User: The target is a cytidyltransferase-like domain-containing protein from Mucilaginibacter. What does the site for my 88-residue minibinder look like?

Target sequence: MKRGLVIGKFLPLHIGHQALIGYALEHCDELIIVVGASDDEPIPGEVRLEWLKQTYADDSRVKPVLLSYDEAMASDAAVSIENMSRLWASYLKKQLPHIDVIFASESYGAYMGRFLDCESVIYEEPCKVVPVAAERIREEPALYAHLLPQAVKEYYKVQA

Starting binder: SLSEKELIDLLVAMAQEMAYKSGTLDNLDKVRRRVVANLKFMGEDPKIADEVMKIYEEEKDDFKKMMKELDEKGKLNKDEYREFFKYL

Predicted starting complex, target first:
């Protein structure tokens, strides 16, 4: 049994995240999806967790979990990717079962794989499916509704 | 998996990074708060913050001098301090 890991904020969940998750599910038997949330973020972590649960309700391989952390960890924002990855990996080793592979869209995945002592896969899309920052989606959810799964569209009350 | 020494070394390095990038090197209360938050997140004893802060304070002036020299010589790589949370 091969266990994968995806980590994200999902602010909001969008089709770019689904592309990464879809790729991960082709390469593992169980996928843990960690939702990283702090209290200072615009959308509660529980809402984001529920989006994943609803979106993947029919796939029993998908295991969304919420990881809450103190805003002080993020409040001044300019942290080495390597050192923050080591801190997160130390925590995740205590909380999660053994991870065989982490799937990531950016270089933090290589650091996480090293510190979790697992394989890392950097997923690079041939064309970006989400051409805007998540902040722009939050500001104008109706304009970007085509980038969002149904659970997120319902949250924003935009086109089904 | 981290020895206590490795944990303290990591937290001192992170405290220096966060304080440098945020301009809060001399705000010891804010630095300690971050160290405690990191320890709690890791599930470690928050009393370890006492040793972390002792080393941070001992190294603070030397760290400032080192960072100034690196900046003046053009050896400070600003991209090395990319925001981790931007990618999550």
């Amino acid at each position: 049994m091969k266990r994968g890991l995806v980590i994200g904020k999902f602010l909001p969940l969008h089709i770019g995240h689904q592309a990464l998750i879809g790729y991960a599910l082709e390469h593992c038997d169980e996928l843990i999806i960690v939702v990283g949330a702090s209290d200072d973020e615009p959308i509660p972590g529980e809402v984001r967790l529920e989006w994943l649960k609803q979106t993947y309700a029919d796939d029993s391989r998908v295991k969304p979990v919420l990881l809450s952390y103190d805003e002080a960890m993020a409040s001044d924002a300019a942290v080495s990717i390597e050192n923050m990855s080591r801190l997160w990996a130390s925590y995740l080793k205590k909380q999660l079962p053994h991870i065989d592979v982490i799937f990531a869209s950016e270089s933090y995945g290589a650091y996480m794989g090293r510190f979790l002592d697992c394989e890392s896969v950097i997923y690079e899309e041939p064309c970006k499916v989400v051409p805007v920052a998540a902040e722009r989606i939050r500001e104008e959810p109706a304009l970007y509704a085509h980038l969002l799964p149904q659970a997120v569209k319902e949250y924003y009350k935009v086109q089904a | 998996s981290l020895s206590e020494k490795e944990l303290i070394d990591l937290l001192v390095a992170m405290a220096q990074e966060m304080a440098y990038k945020s301009g809060t090197l001399d705000n010891l209360d804010k630095v300690r708060r971050r160290v405690v938050a990191n320890l709690k997140f890791m599930g470690e004893d928050p009393k370890i913050a006492d040793e972390v802060m002792k080393i941070y304070e001992e190294e603070k002036d030397d760290f400032k001098k080192m960072m100034k020299e690196l900046d003046e010589k053009g050896k400070l790589n600003k991209d090395e301090y990319r925001e981790f949370f931007k990618y999550l």

Reply: The site centres on the target's helical residues Met73, Met84, Leu87, Trp88 and Tyr91, beside strand residues Leu67 and Tyr69. Around them lie a loop from Asp76 to Ser80 and charged residues including Lys9, Arg86, Lys94 and Glu106. The binder meets this surface with two helices and a C-terminal loop. All structures and outcomes here are computed predictions, untested by experiment.

User: In the first round, is binding gained or reduced with the binder mutation Phe41 to Leu?

Reply: Reduced, the model predicts. Phe41, on the second helix, rests against the target's Leu67, Tyr69, Met73, Leu87, Trp88 and Tyr91. The variant cannot be placed reliably, so its contacts are unknown, but leucine probably fills this broad hydrophobic pocket less well. The starting design remains the incumbent, the best so far.

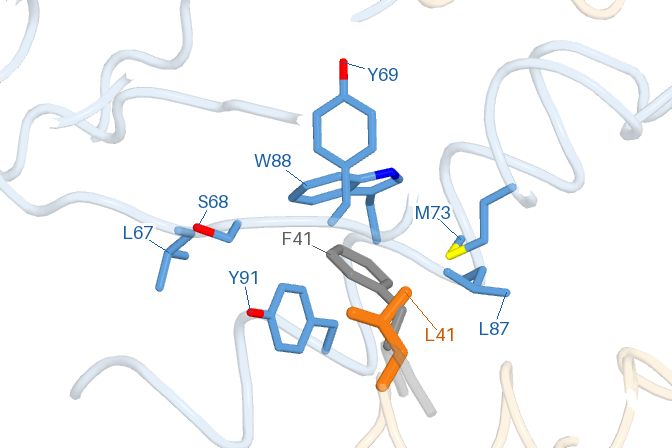
Phe41 to Leu, with the old side chain gray, the new one orange, and target residues including Tyr69, Trp88 and Tyr91 blue. Here and below, any dashes link polar atoms that lie close in one sampled model; the discussion ignores those that don't recur across predictions.

User: Can you tell me whether Phe41 to Val damages the interface?

Reply: Yes, predicted binding suffers, so Phe41 stays. Again there is no trustworthy structure. Valine is smaller still and less comfortable in a helix, and it seems unlikely to span the surface that the ring covers.

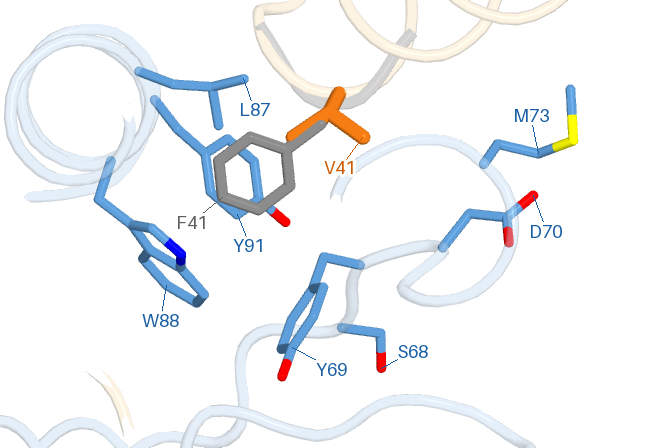
Phe41 to Val, near the target's Tyr69, Met73, Leu87 and Trp88.

User: In the model, does Met42 to Leu tighten or loosen the complex?

Reply: It tightens the modelled complex greatly, and Leu42 joins the incumbent. Met42, on the second helix, touches the target's Leu87 and makes a backbone hydrogen bond to its Lys94. Leucine keeps both and also reaches the target's Ser90 and Tyr91, suggesting that its branched shape fits better against that helix. Elsewhere, the binder's Leu2 and Glu6 engage the target's Arg86, the latter through a salt bridge.

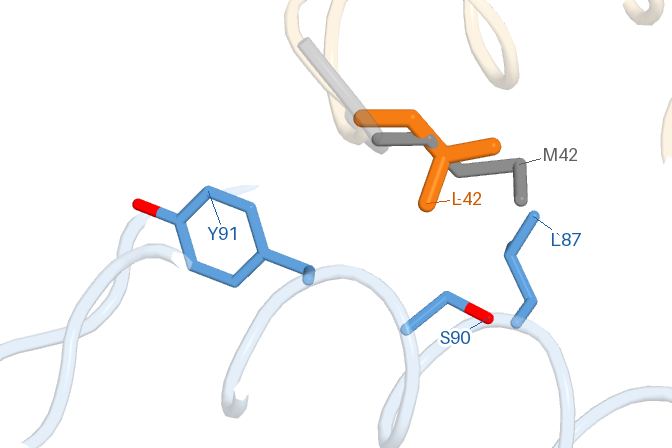
Met42 to Leu, beside the target's Leu87, Ser90 and Tyr91.

User: Is binding gained or reduced with Phe41 to Tyr and Phe84 to Leu together?

Reply: Sharply reduced in the prediction, and neither is kept. Phe84, in the binder's C-terminal loop, lies against the target's Met84, Ser85, Trp88, Tyr108 and Met112. The variant has no dependable placement. Tyrosine may push a hydroxyl into the hydrophobic pocket, and leucine may leave the other patch underfilled, but this round cannot separate the two.

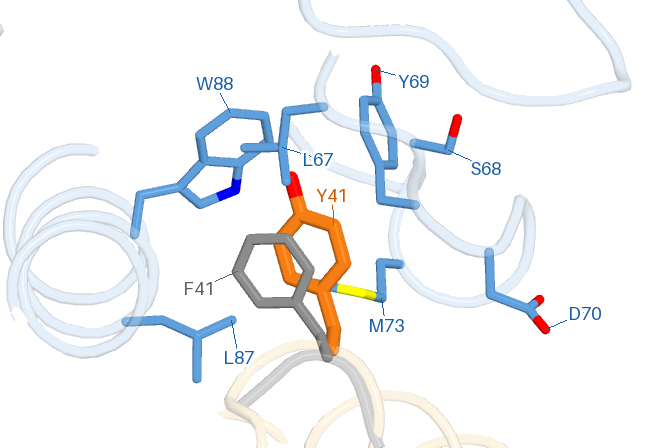
Phe41 to Tyr, laid onto the earlier design's pose, near the target's Leu67, Tyr69 and Trp88.

User: Does Tyr87 to Met damage the interface?

Reply: Yes, binding is expected to suffer, and the incumbent stands. In the C-terminal loop, Tyr87 touches the target's Glu106, while methionine also reaches its Ile81 and Tyr108. That local gain does not explain the result. The cost may lie elsewhere, since the binder's Leu2 and Glu6 let go of the target's Arg86, and the binder's Tyr81 leaves the target's Ala77.

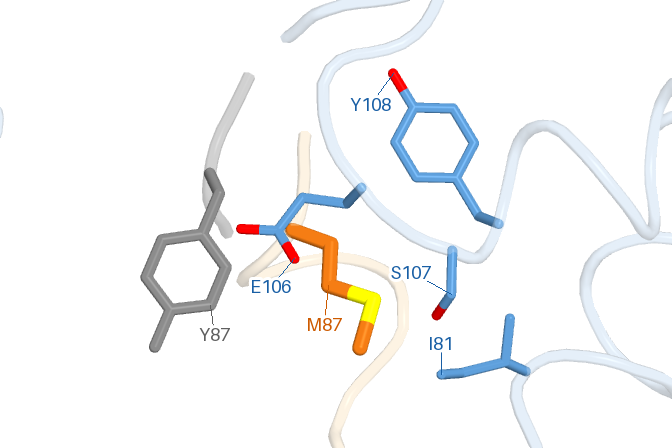
Tyr87 to Met, with the target's Ile81, Glu106 and Tyr108.

User: Do Glu17 to Lys and Phe41 to Tyr together tighten or loosen the complex?

Reply: They loosen the modelled complex severely, and both are dropped. Glu17, on the first helix, touches the target's Val79 and hydrogen bonds to its Asn83 and the backbone of its Ser80. Lysine cannot accept hydrogen bonds as glutamate does. With no credible structure and tyrosine again at position 41, however, neither mutation can be singled out.

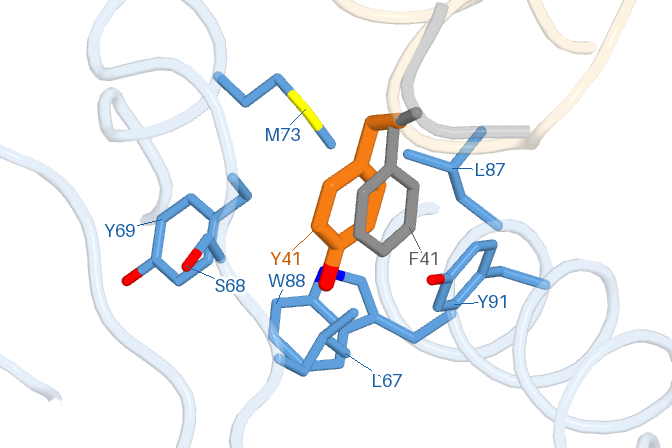
Phe41 to Tyr, overlaid on the earlier design's pose, among the target's Tyr69, Met73, Leu87 and Tyr91.

User: Is binding gained or reduced with Asn38 to Ser plus Glu44 to Gln?

Reply: Reduced, by prediction, so the incumbent is unchanged. On the second helix, serine touches the target's Leu87 as Asn38 does. In the loop just beyond, Glu44 forms a salt bridge with the target's Lys94, which neutral glutamine only grazes. Losing that charge pair is a plausible cause, though it is not isolated, and the bridge from the binder's Glu83 to the target's Lys9 also disappears.

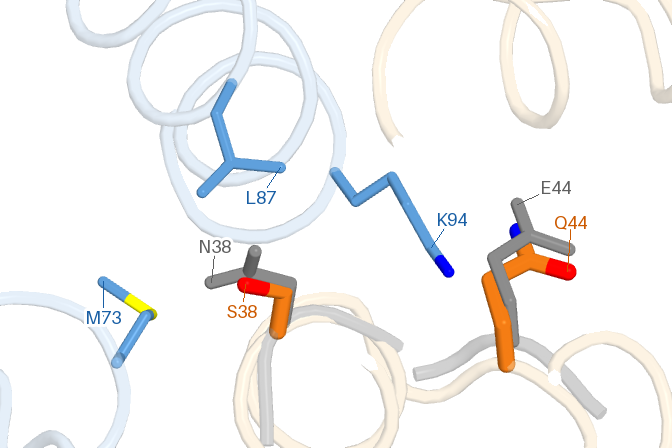
Asn38 to Ser and Glu44 to Gln, with the target's Met73, Leu87 and Lys94.

User: Would Lys21 to Phe harm the interface?

Reply: No, predicted binding benefits greatly, and Phe21 is carried forward. Both side chains reach from the first helix to the target's Ala78, whose methyl group probably suits a nonpolar ring better than a charged chain. The binder's C-terminal loop also shifts its hold: it gives up some contacts, while its Glu80 and Arg82 gain backbone-to-backbone hydrogen bonds with the target's Ile81 and Val79, respectively. Part of the benefit may therefore be indirect.

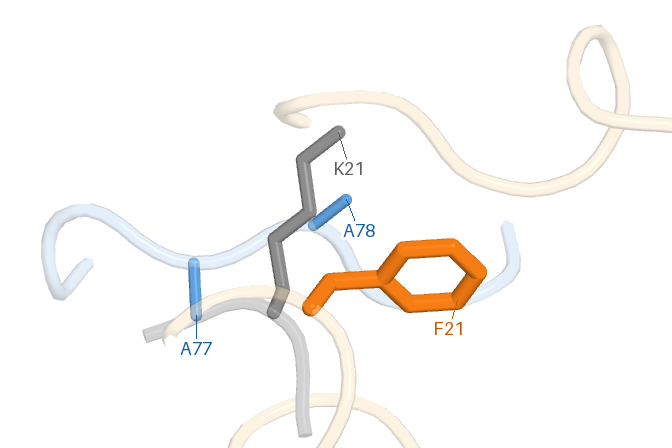
Lys21 to Phe, beside the target's Ala77 and Ala78.

User: Does Phe84 to Tyr tighten or loosen the complex?

Reply: Neither; modelled binding is about the same, and Phe84 stays. Tyrosine keeps the target's Met84 but exchanges its Trp88 and Tyr108 for Val79. The binder's Phe85 and Leu88 pick up the target's Met73 and Trp88, respectively, which may compensate.

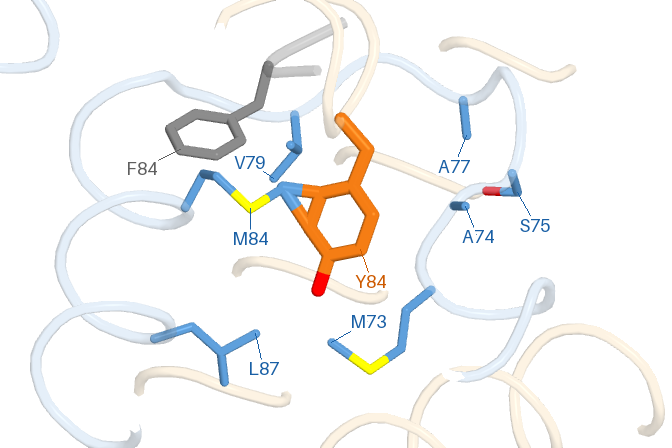
Phe84 to Tyr, near the target's Met73, Val79 and Met84.

User: Is binding gained or reduced with Leu42 to Phe?

Reply: Heavily reduced in the model, so Leu42 is retained. The ring keeps the target's Leu87 and Tyr91 and reaches its Met73 and Trp88, but loses Ser90 and the backbone hydrogen bond to Lys94. Meanwhile the binder's Phe41 loses the target's Leu87. A second ring seems to crowd the pocket that Phe41 already occupies.

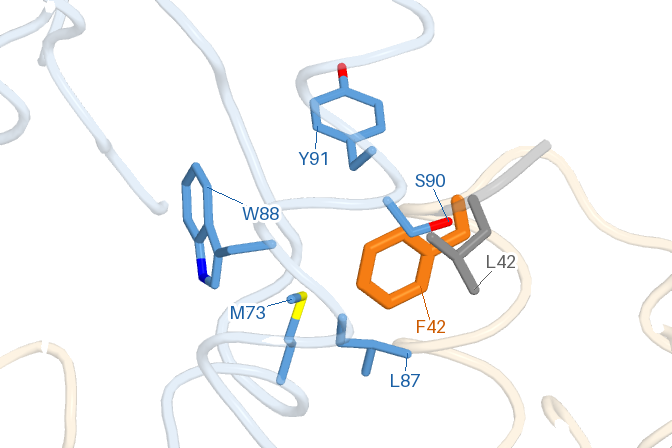
Leu42 to Phe, among the target's Met73, Leu87, Trp88 and Tyr91.

User: On the present incumbent, does Tyr87 to Met damage the interface?

Reply: No, it is predicted to help, and Met87 is adopted. Here Tyr87 only skims the target's Glu106 and Tyr108, whereas methionine settles against both and against the target's Ile81. These are the same partners methionine has in the earlier round, but the binder now carries Phe21, and no loss appears at the target's Arg86. The mutation's value apparently depends on how the rest of the binder sits.

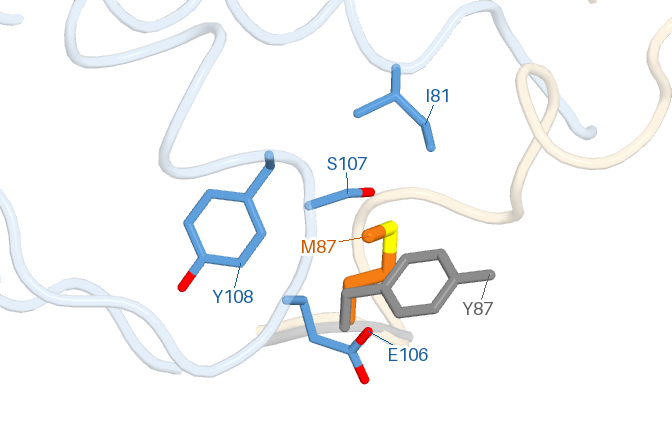
Tyr87 to Met, beside the target's Ile81, Glu106, Ser107 and Tyr108.

User: In the model, does Arg34 to Phe tighten or loosen the complex?

Reply: Neither; computed binding hardly changes, and the incumbent stays. Arg34, on the second helix, only brushes the target's Ala72, Ser75 and Ala77. Phenylalanine rests on the target's Met73, as the binder's Asn38 now does too. The binder's Met18 loses the target's Val79, perhaps offsetting that gain.

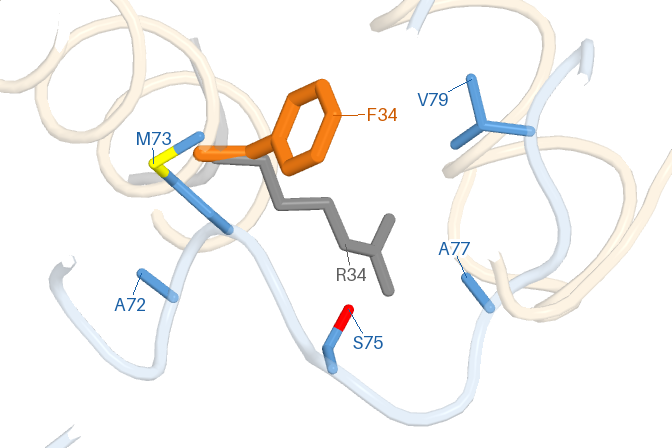
Arg34 to Phe, near the target's Ala72, Met73, Ser75 and Ala77.

User: Is binding gained or reduced with Glu83 to Asn?

Reply: Neither; the prediction is roughly level, so it is not adopted. In the C-terminal loop, Glu83 lies against the target's Asp76, putting negative charges close together. Asparagine removes that pairing and hydrogen bonds to the backbone of the target's Ser75. This looks favorable, but the binder's Phe84 also loses the target's Ile81.

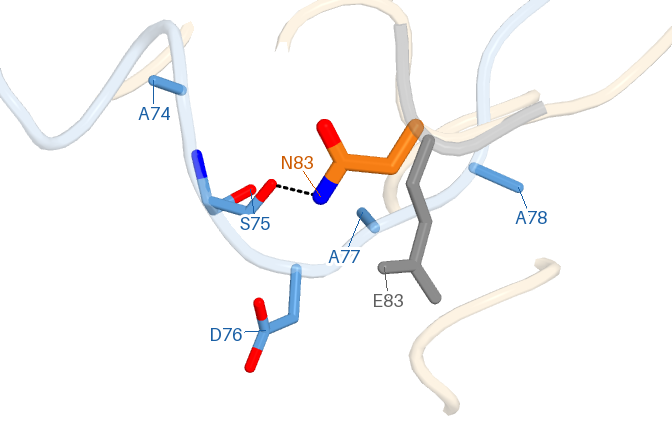
Glu83 to Asn, beside the target's Ser75, Asp76 and Ala77.

User: Can you tell me whether Met87 to Ile hurts the interface?

Reply: No, binding is expected to hold, though Met87 remains in the incumbent. Isoleucine meets the same target residues, Ile81, Glu106 and Tyr108, so either nonpolar shape seems acceptable. The backbone hydrogen bond between the binder's Leu88 and the target's Lys9 is lost without evident cost.

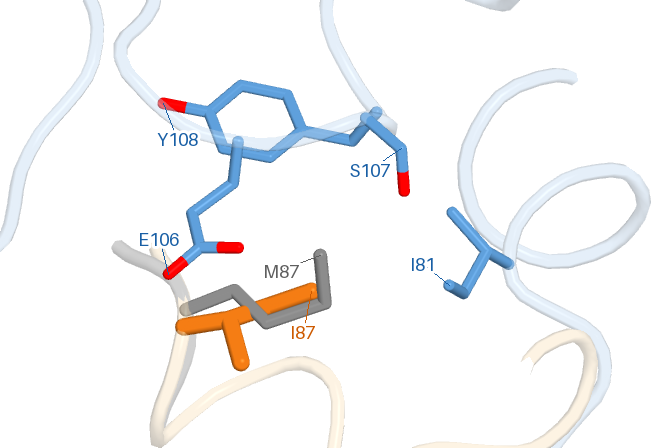
Met87 to Ile, with the target's Ile81, Glu106 and Tyr108.

User: Do Glu80 to Trp and Phe85 to Trp together tighten or loosen the complex?

Reply: They loosen the predicted complex, and neither is kept. Both sit in the C-terminal loop. Trp80 preserves the backbone bond with the target's Ile81 but loses glutamate's hydrogen bond to its Tyr111. Trp85 still touches the target's Tyr69, Ala74, Met84 and Trp88, but loses Met73 and leans on Lys9 without the former backbone hydrogen bond. Either bulky ring could be responsible.

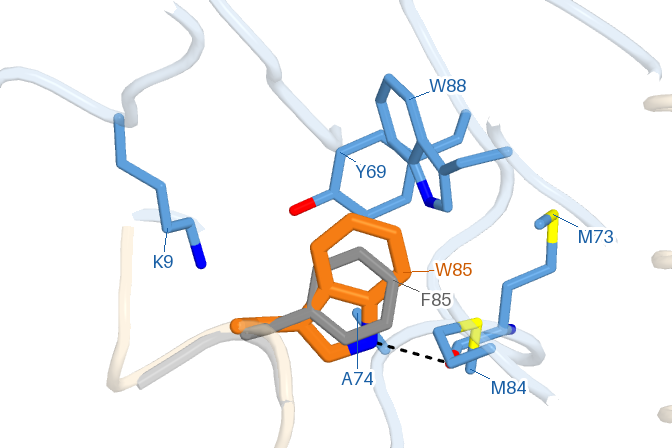
Phe85 to Trp, among the target's Lys9, Tyr69, Met73 and Trp88.

User: Is binding gained or reduced when Arg34 to Phe and Glu83 to Asn are combined?

Reply: Gained, according to the model, and both enter the incumbent. Phe34 replaces arginine's glancing contacts with packing against the target's Met73. Asn83 removes the like charge beside the target's Asp76, touches its Ala77 and hydrogen bonds to its Ala74 backbone. The binder's Lys30 also gains a salt bridge with that aspartate. Each mutation is about neutral alone, so the benefit belongs to the pair, perhaps because they adjust the fit along the same stretch of target.

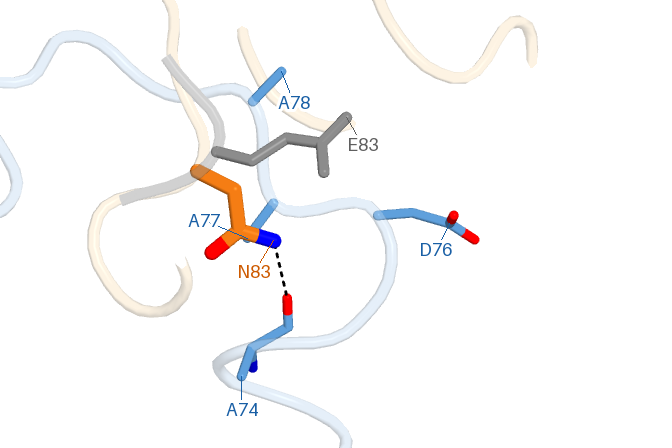
Glu83 to Asn, near the target's Ala74, Asp76 and Ala77.

User: Would Tyr81 to Leu damage the interface?

Reply: Yes, computed binding weakens, so Tyr81 stays. This loop residue covers the target's Val79 and Ser80, while leucine reaches only Ser80. The binder's neighboring Arg82 also loses its backbone bond with the target's Val79, suggesting that the ring helps keep the two loops aligned.

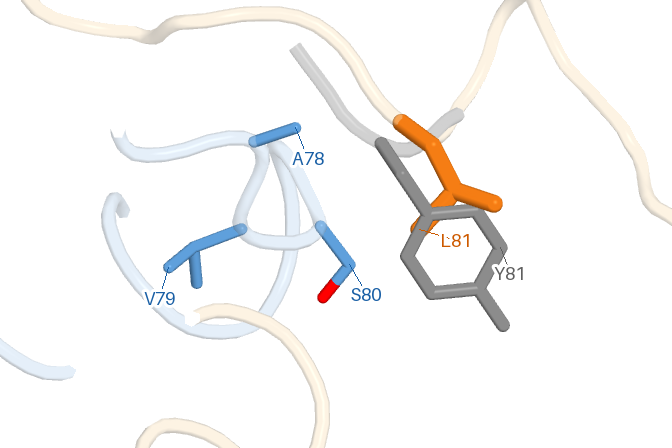
Tyr81 to Leu, beside the target's Ala78, Val79 and Ser80.

User: Does Leu10 to Tyr tighten or loosen the complex?

Reply: It loosens the modelled complex, and Leu10 is retained. From the first helix, leucine contacts the target's Asn83, Arg86 and Leu87. Tyrosine adds a hydrogen bond to that arginine but gives up Leu87, and the binder's Leu2 loses the target's Arg86 and Ser90. The new polar bond apparently does not repay the lost packing.

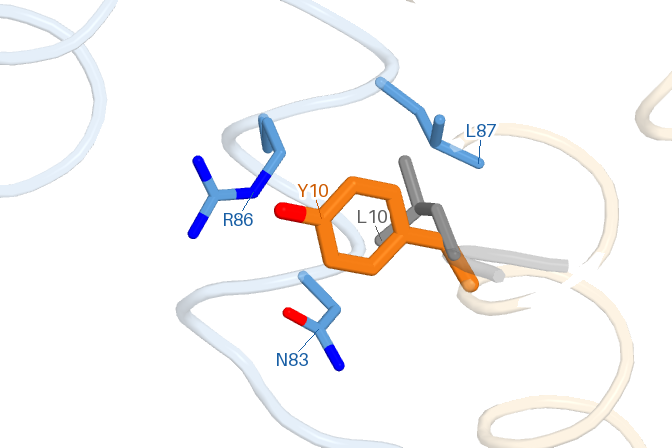
Leu10 to Tyr, with the target's Asn83, Arg86 and Leu87.

User: Which design comes out best overall?

Reply: The one carrying Lys21 to Phe, Arg34 to Phe, Met42 to Leu, Glu83 to Asn and Tyr87 to Met. It is predicted to bind far better than the start, and its interface is modelled with confidence.

Final binder: SLSEKELIDLLVAMAQEMAYFSGTLDNLDKVRRFVVANLKFLGEDPKIADEVMKIYEEEKDDFKKMMKELDEKGKLNKDEYRNFFKML

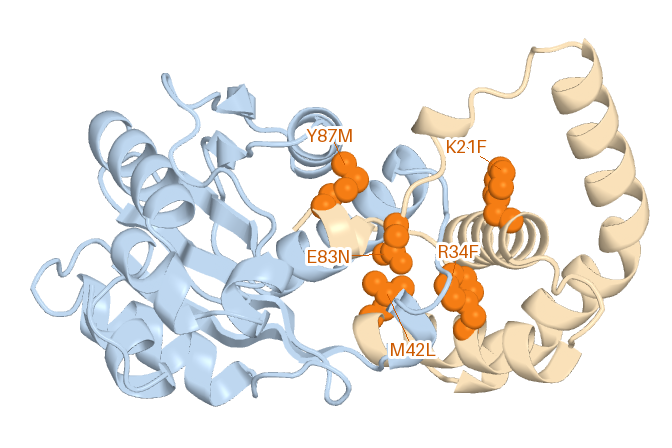
The whole final complex, with the target pale blue, the binder pale orange and side chains that differ from the start as orange spheres.

User: What does this target want from a binder?

Reply: The predictions favor closely fitted nonpolar side chains around the target's Met73, Leu87, Trp88 and Tyr91. That means phenylalanine at binder position 41 and leucine at 42, with leucine at 10 alongside. Phenylalanine at 21 is strongly preferred to lysine beside the target's Ala78, and phenylalanine at 34 helps when paired with neutral asparagine at 83.

In the binder's C-terminal loop, they favor backbone hydrogen bonds to the target's Val79 and Ile81, with tyrosine at binder position 81. Position 84 accepts phenylalanine or tyrosine, and 87 suits methionine or isoleucine once Phe21 is present. The binder's Phe85 and the polar contacts of its Glu17, Glu44 and Glu80 look worth preserving, although that evidence comes only from paired mutations.

The predictions argue against smaller aliphatic residues at binder position 41, leucine at 81, and aromatic rings at 42 or 10. Tyrosine at 41 is also suspect, since both variants containing it fare very poorly, though it never appears alone.